Side-chain replacements in a minibinder against a HigA family antidote protein

The target was an addiction module antidote protein of the HigA family, from Bacteroidia.

Target sequence: MNNLIEIIKGIHPGKFIERELNKKNLTQRALAEKTAIPFQTINAIIAGRRNLTTEQALKIDQALGFEDGFFAILQTHYDIKQYKEKELASLYTEAPRIRRSLFWDVDFSKINWGKYKDAVVKRVFERGSKDEIEEITRYYNLSTK

Starting binder sequence: DDPELRRLMAEFEAADDDTFEEVFDELLDLLMRNPGLAEANEPEFREAVERYNERLDEREFRQ

Structure prediction before any mutation:
């Protein structure tokens, strides 16, 4: 269990639950019945709209044949990841000095520069001018040699 | 040193936005079926999970 969780930590619990249902040929309704968790709650958890409580996680552990604590620990790792993304977002509230046209396919004013750092860096390095590459290097404090 | 692991890692690296989740699911199947292989190749599986999450973020970023 510890080794498995260390490998898969960071995956959204709902996605892993959905995968397990598919493998076991079980419906979300069947999981709701097995766990006594309302169907709409199961659906929301799988869709990522609701976090697992510890009680729900233990019921799902038992229903899917995992050791007690498996989904609770996985949810905790995901919660930590989400918290760190929020903290990172607060450090990057102002946009870098780059052309809005590099991001024609998204709303530039709503870009979460902290969360999508890797995607932003990749696009700027692939399509940006020399000055924009320098700006993104400065903006994210990238190590370049 | 498992040939199936090597094959799946190569397929995952080559997968496009429409297929990478299916290939990742096959990697998870290999991991779940083979606890000893998972333990022996923990760094490779961890890297795959990290890359999977990066791929999800990249796709979400593009919409």

Every structure and binding outcome described here was computed, and none was measured.

The first variant carried G36→N, in helix 3 of the binder, and scored about level with the starting design. Neither glycine nor asparagine made a steady contact with the target, so the added amide apparently had no partner there. The starting sequence remained the working design.

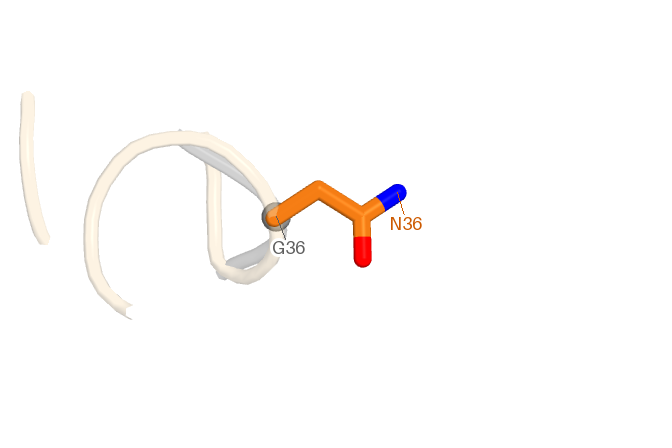
G36→N, with the old side chain in gray and the new one in orange; target residues, blue in close-ups, are too distant to appear here. Dashes in these pictures mark polar contacts in a single prediction; the text counts only contacts that most of the models share.

The paired replacements E21→Y and M32→H, both in helix 2, gave a far poorer predicted binder. E21 had formed a salt bridge with target K15, and M32 had rested against target F66. Tyrosine removed the negative charge, while histidine put a polar ring in place of a flexible, nonpolar chain. The variant could not be placed reliably on the target, and either change may have been responsible. Both were discarded.

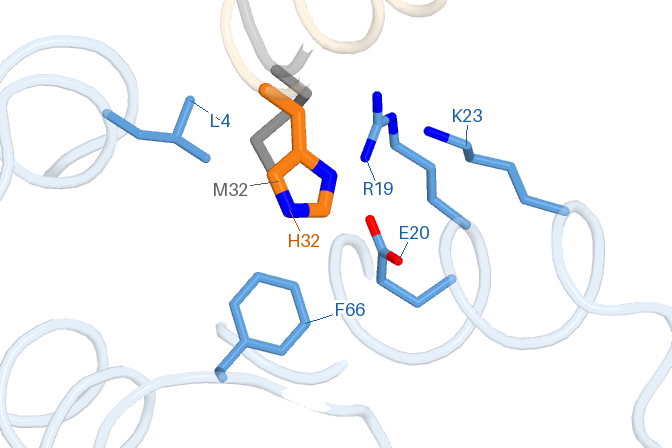
M32→H, with target residues L4, R19, E20, K23 and F66.

With R46→Q in helix 3, predicted affinity decreased. The arginine had lain against target E6 and I7 and formed a salt bridge with E6. Glutamine hydrogen-bonded to the backbone of those residues and touched target I7 and K9, but carried no charge. Binder V49 also lost contact with target I7, and binder E60 lost its salt bridge to target K115. The new hydrogen bonds apparently did not make up for these losses, and R46 stayed.

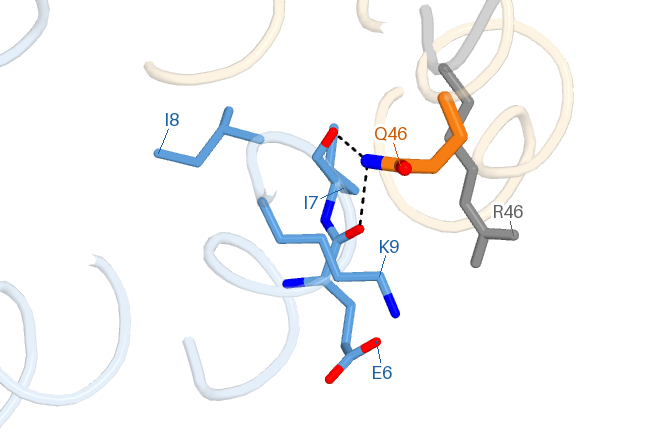
R46→Q beside target E6, I7, I8 and K9.

F24→R, in helix 2, was predicted to be very harmful. The phenylalanine had made a hydrophobic contact with target I11, whereas the arginine variant had no dependable binding arrangement. A charged group is costly to remove from water, and an isoleucine side chain offers nothing to pair with it, which probably explains the result. The working design kept F24.

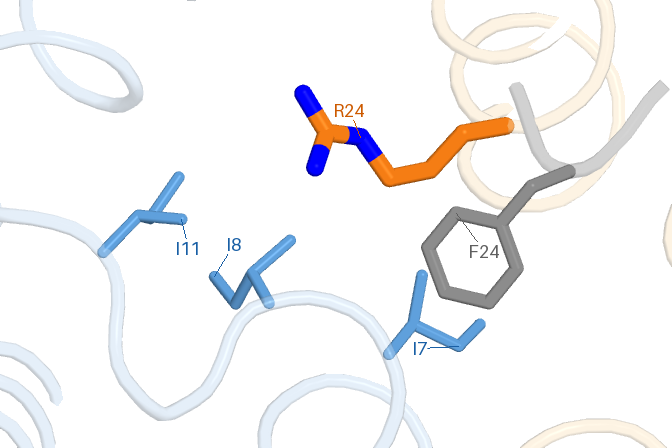
F24→R near target I7, I8 and I11.

The variant with E42→Q in helix 3 was a better predicted binder. Glutamine preserved the glutamate's contact with target I7 and added a hydrogen bond to target N3. Nearby, binder R46 gave up its salt bridge with target E6, hydrogen-bonded to the backbone of target I7 and K9, and settled against K9. An amide can donate hydrogen bonds and is easier to bury than a carboxylate, so it may have suited this partly nonpolar site better. This variant became the working design.

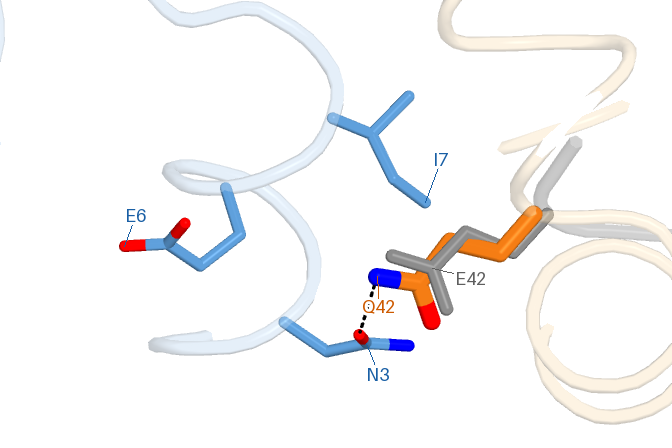
E42→Q, with target N3, E6 and I7.

Together, A38→S and D57→K in helix 3 left predicted affinity essentially unchanged. A38 had only grazed target I7, and the serine hydrogen-bonded to target N3. D57 had sat near the like charge of target E85, and the lysine formed a salt bridge with it. Both changes looked chemically favorable, but binder N53 lost its contact with target K81, and no net benefit appeared. The pair was not adopted.

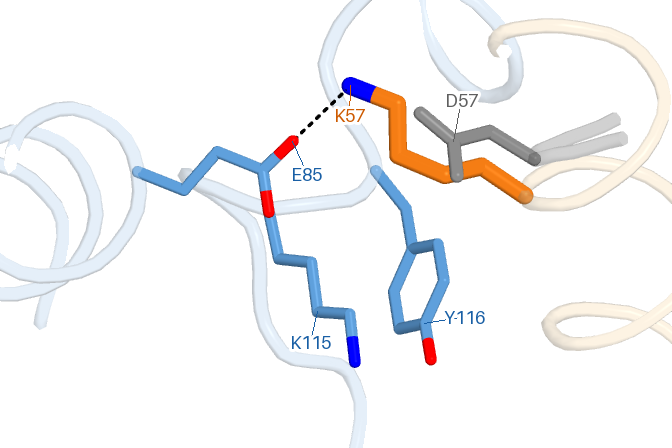
D57→K among target E85, K115 and Y116.

F24→L in helix 2, combined with E39→H in helix 3, was predicted to be harmless but brought no gain. Leucine only just reached target I11, against which phenylalanine had packed, and binder Y52 now made contact with that residue. Histidine lost the glutamate's marginal contact with target N3. A smaller nonpolar residue thus seemed tolerable at position 24, perhaps because Y52 compensated. The working design was unchanged.

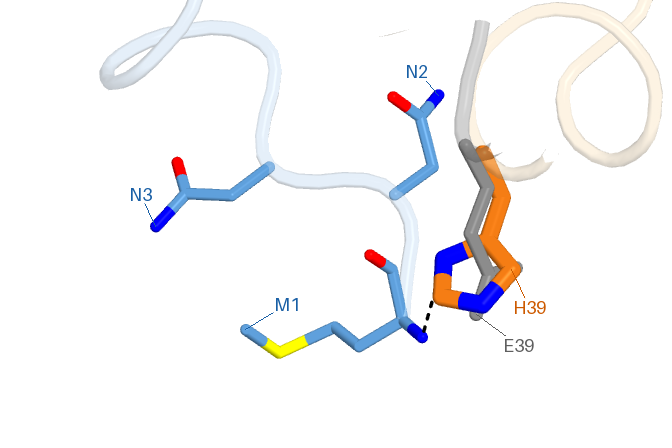
E39→H, with target M1, N2 and N3.

D57→K was next made alone, and its predicted effect was neutral. Lysine again replaced the like-charge pairing at target E85 with a salt bridge, while contacts between binder N53 and target K81, and between binder F61 and target I111, disappeared. These losses may have offset the gain, or the bridge may have been worth little, as is common where water competes for charges. D57 remained in the working design.

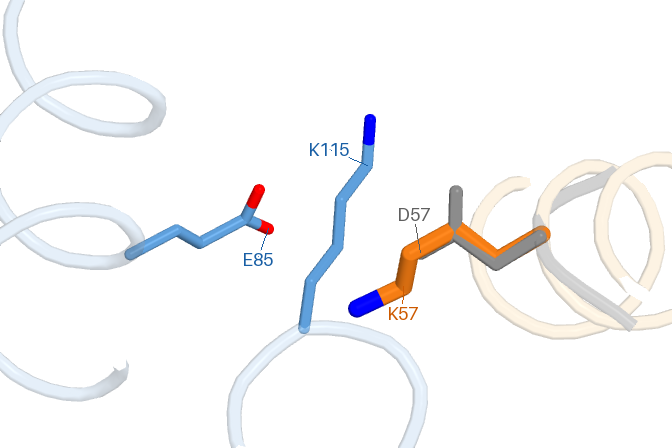
D57→K beside target E85 and K115.

A variant combining F24→I in helix 2 with R46→W in helix 3 scored far below the working design. F24 had covered target I11, and R46 had hydrogen-bonded to the backbone of target I7 and K9. No trustworthy model of the new complex emerged. The branched isoleucine may have fitted poorly, or the bulky tryptophan may have been unable to reproduce the arginine's bonds. The effects could not be separated, and neither replacement was kept.

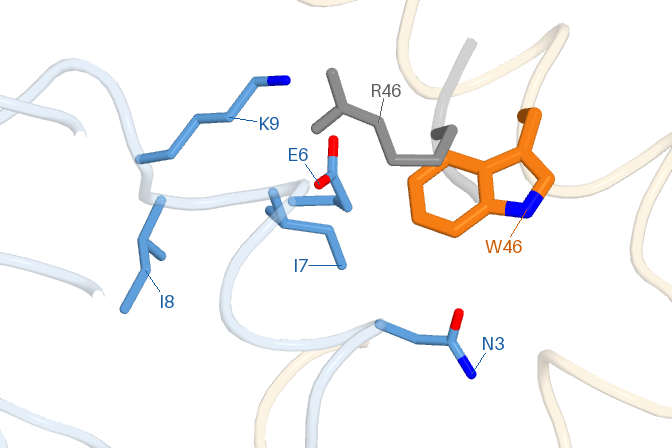
R46→W, with target N3, E6, I7, I8 and K9.

When E21→W in helix 2 accompanied E60→W in helix 3, predicted affinity decreased sharply. E21 had paired with target K15, while E60 had paired with target K115 and both hydrogen-bonded to and packed against target Y116. The new binding geometry was too uncertain to interpret. Exchanging lysine-facing carboxylates for large, uncharged rings plausibly cost both charge pairing and fit, and the glutamates were retained.

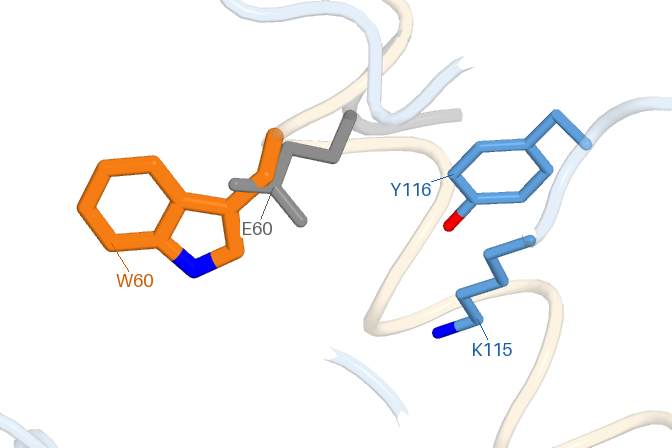
E60→W near target K115 and Y116.

E47→A and D57→K, both in helix 3, had a positive predicted effect. Lysine once more formed a salt bridge with target E85, and position 47 made no steady target contact before or after. Since D57→K alone had been neutral in the same working design, E47→A appeared to matter, either by itself or together with the lysine. The contacts did not show why, although alanine's preference for helices is one possibility. Both replacements joined Q42 in the working design.

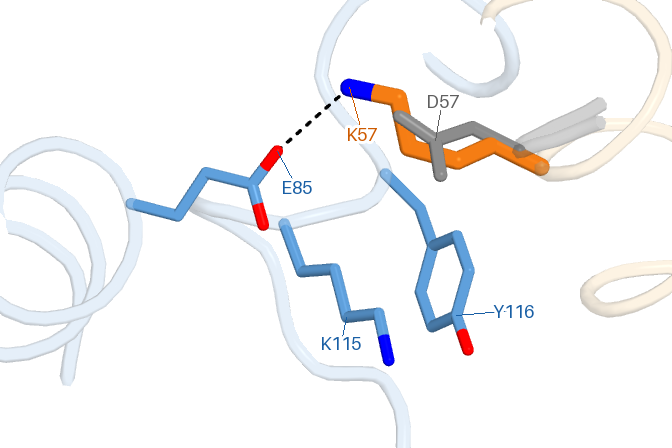
D57→K, with target E85, K115 and Y116.

The helix 3 replacements R46→H and E60→D produced a poorer predicted binder. Histidine still touched target I7 and K9, but its backbone hydrogen bonds shifted from those residues to target E6 and I7, and binder V49 lost contact with I7. Aspartate kept the interactions with target Y116 but lacked the salt bridge to target K115. Both new side chains were shorter, so insufficient reach at either position was a reasonable explanation. The pair was dropped.

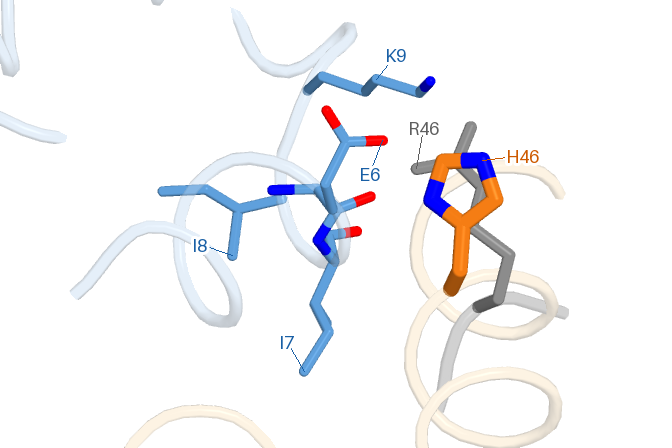
R46→H alongside target E6, I7, I8 and K9.

E21→R in helix 2 and K57→R in helix 3 were jointly predicted to be harmful. R21 could not replace the glutamate's salt bridge with target K15 and scarcely contacted it. Binder D25 paired with K15 instead, abandoning target R19 and K23. At position 57, the salt bridge moved from target E85 to target D118. The disturbed charge network along helix 2 was a plausible cause, though neither replacement was tested alone. E21 and K57 stayed.

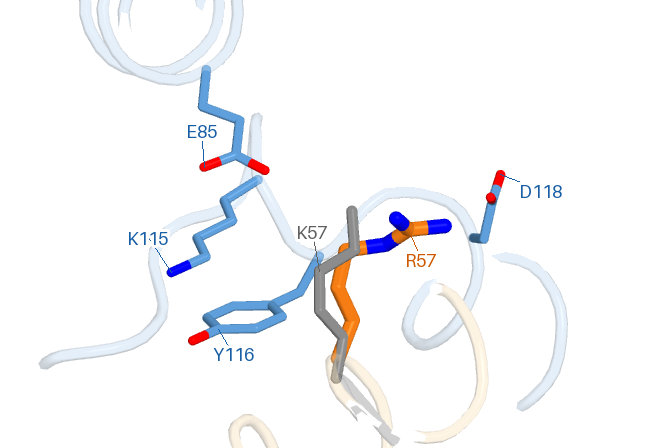
K57→R, with target E85, K115, Y116 and D118.

With L28→F in helix 2 and E60→S in helix 3, the binder scored below the working design. Leucine had leaned on target R19, and phenylalanine additionally reached target I8, K15 and F16. Serine maintained the interactions with target Y116 but lost the salt bridge to target K115. Meanwhile, target K15 switched partners from binder E21 to D25, which released target K23. The wider hydrophobic contact apparently did not offset the disrupted charge pairs, and the variant was set aside.

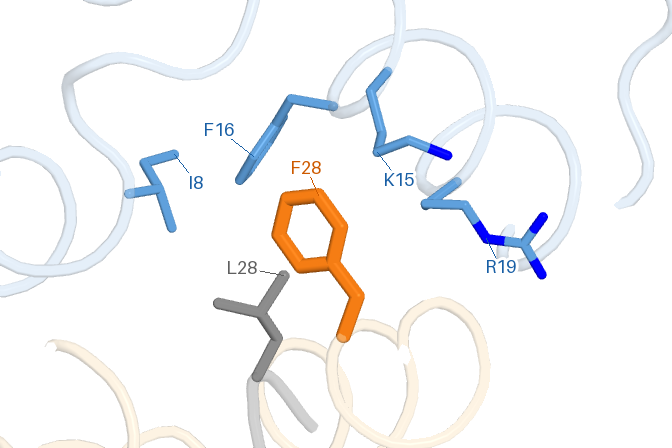
L28→F among target I8, K15, F16 and R19.

N41→Q and the reversion K57→D, both in helix 3, made little difference to predicted affinity. Neither amide at position 41 steadily engaged the target. The restored aspartate lost the salt bridge and again lay near the like charge of target E85, although it also touched target Y116. This was further evidence that the bridge to E85 contributed little by itself. The working design kept N41 and K57.

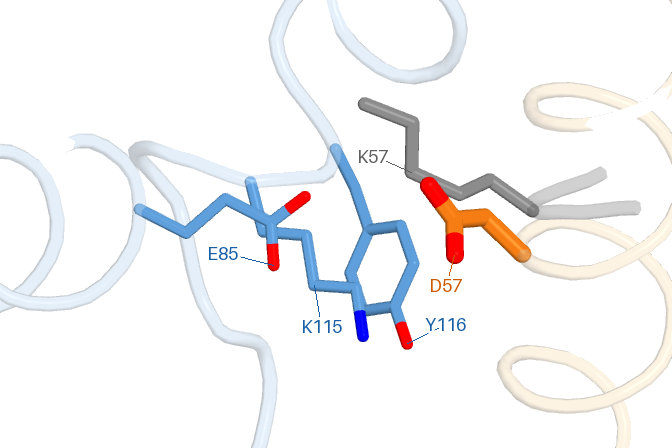
K57→D, with target E85, K115 and Y116.

For N41→I alone, the predicted effect was strongly negative. Like asparagine, isoleucine made no steady target contact from this helix 3 position. Elsewhere, binder F45 gained contact with target I7, but D25 lost its packing against target R19 and its salt bridge to target K23, and M32 parted from target F66. Direct contacts did not explain the result. Because glutamine had been tolerated, the branched, nonpolar side chain may have altered how the binder's helices sat together. The replacement was rejected.

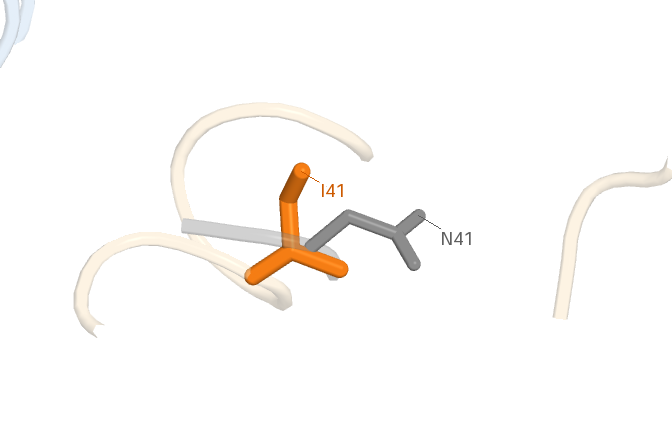
N41→I, with no target residue close enough to be drawn.

Combining L28→W in helix 2 with F61→I in helix 3 gave a much poorer predicted binder. Tryptophan kept the contact with target R19 and added target I8 and F16. F61 had nestled among target F103, I111, Y116, A119 and V120, whereas isoleucine touched only Y116. Other contacts shifted too, with binder F24 moving from target I11 to R19 and binder D25 losing target K23. Loss of the aromatic packing, crowding by tryptophan, or both could have been responsible. Neither change was carried forward.

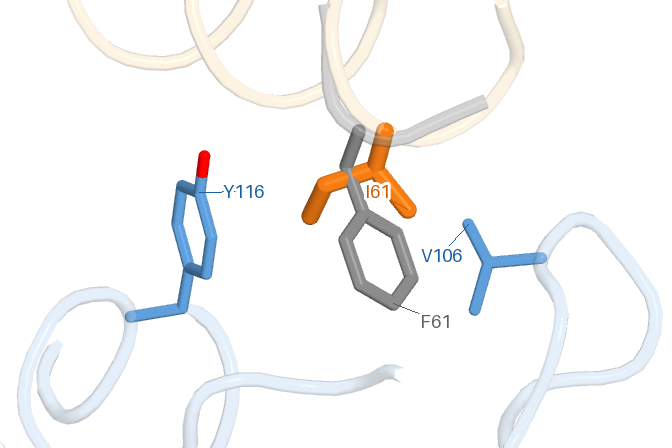
F61→I, with the old binder superimposed on the new pose and target V106 and Y116 drawn.

E26→R in helix 2 and N34→S in the following loop were predicted to be helpful as a pair. Neither position made a steady target contact before or after. Binder R51 came near the like charge of target K122, and binder D25 stopped packing against target R19, so the contacts offered no explanation for the gain. An effect on the binder's own conformation or overall charge was possible. Both replacements entered the working design.

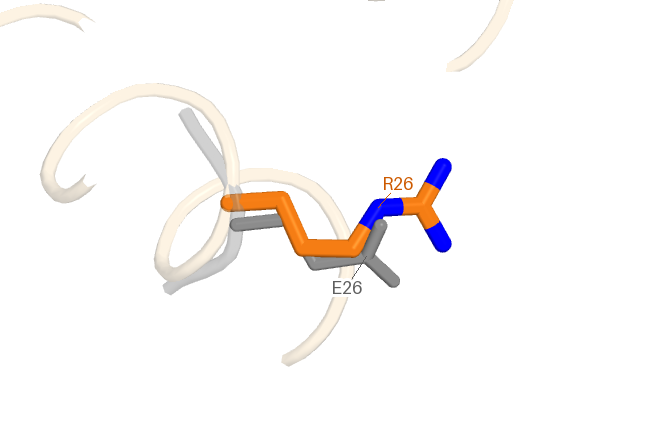
E26→R, with no target residue near enough to appear.

This working design was the best overall. It carried E26→R, N34→S, E42→Q, E47→A and D57→K, had a confidently modelled interface, and was a far better predicted binder than the starting design.

Final binder sequence: DDPELRRLMAEFEAADDDTFEEVFDRLLDLLMRSPGLAEANQPEFRAAVERYNERLKEREFRQ

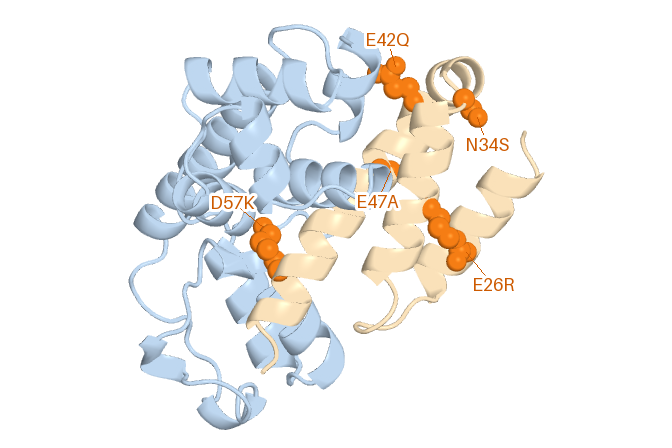
The whole final complex, with the target in pale blue, the binder in pale orange and the side chains that differ from the start as orange spheres.

Taken together, the predictions favored a helix 2 that combined acidic and nonpolar side chains. Binder E21 faced target K15, and D25 and D29 paired with target R19 and K23. Binder F24 covered target I11, L28 lay against target R19, and L31 and M32 between them met target L4, I7, F16 and F66. On helix 3, the predictions preferred a neutral amide at position 42 beside target I7, and a long arginine at 46 bonding to the backbone of target I7 and K9, with nonpolar V49 packed nearby. Farther along, they favored designs retaining glutamate at 60 for target K115 and Y116, and phenylalanine at 61 for the hydrophobic patch around target F103 and V120.

The clearest things to avoid were arginine at binder position 24, isoleucine at 41 and, less severely, glutamine at 46. Removing the acid at 21, introducing histidine at 32, enlarging 28, or shrinking 60 or 61 also accompanied lower predicted affinity, though only in paired replacements. A salt bridge from position 57 appeared optional, and some gains involved positions with no steady target contact. The predictions therefore favored preserving the main charge pairs and hydrophobic contacts while making modest changes around them, rather than adding bulk at the interface.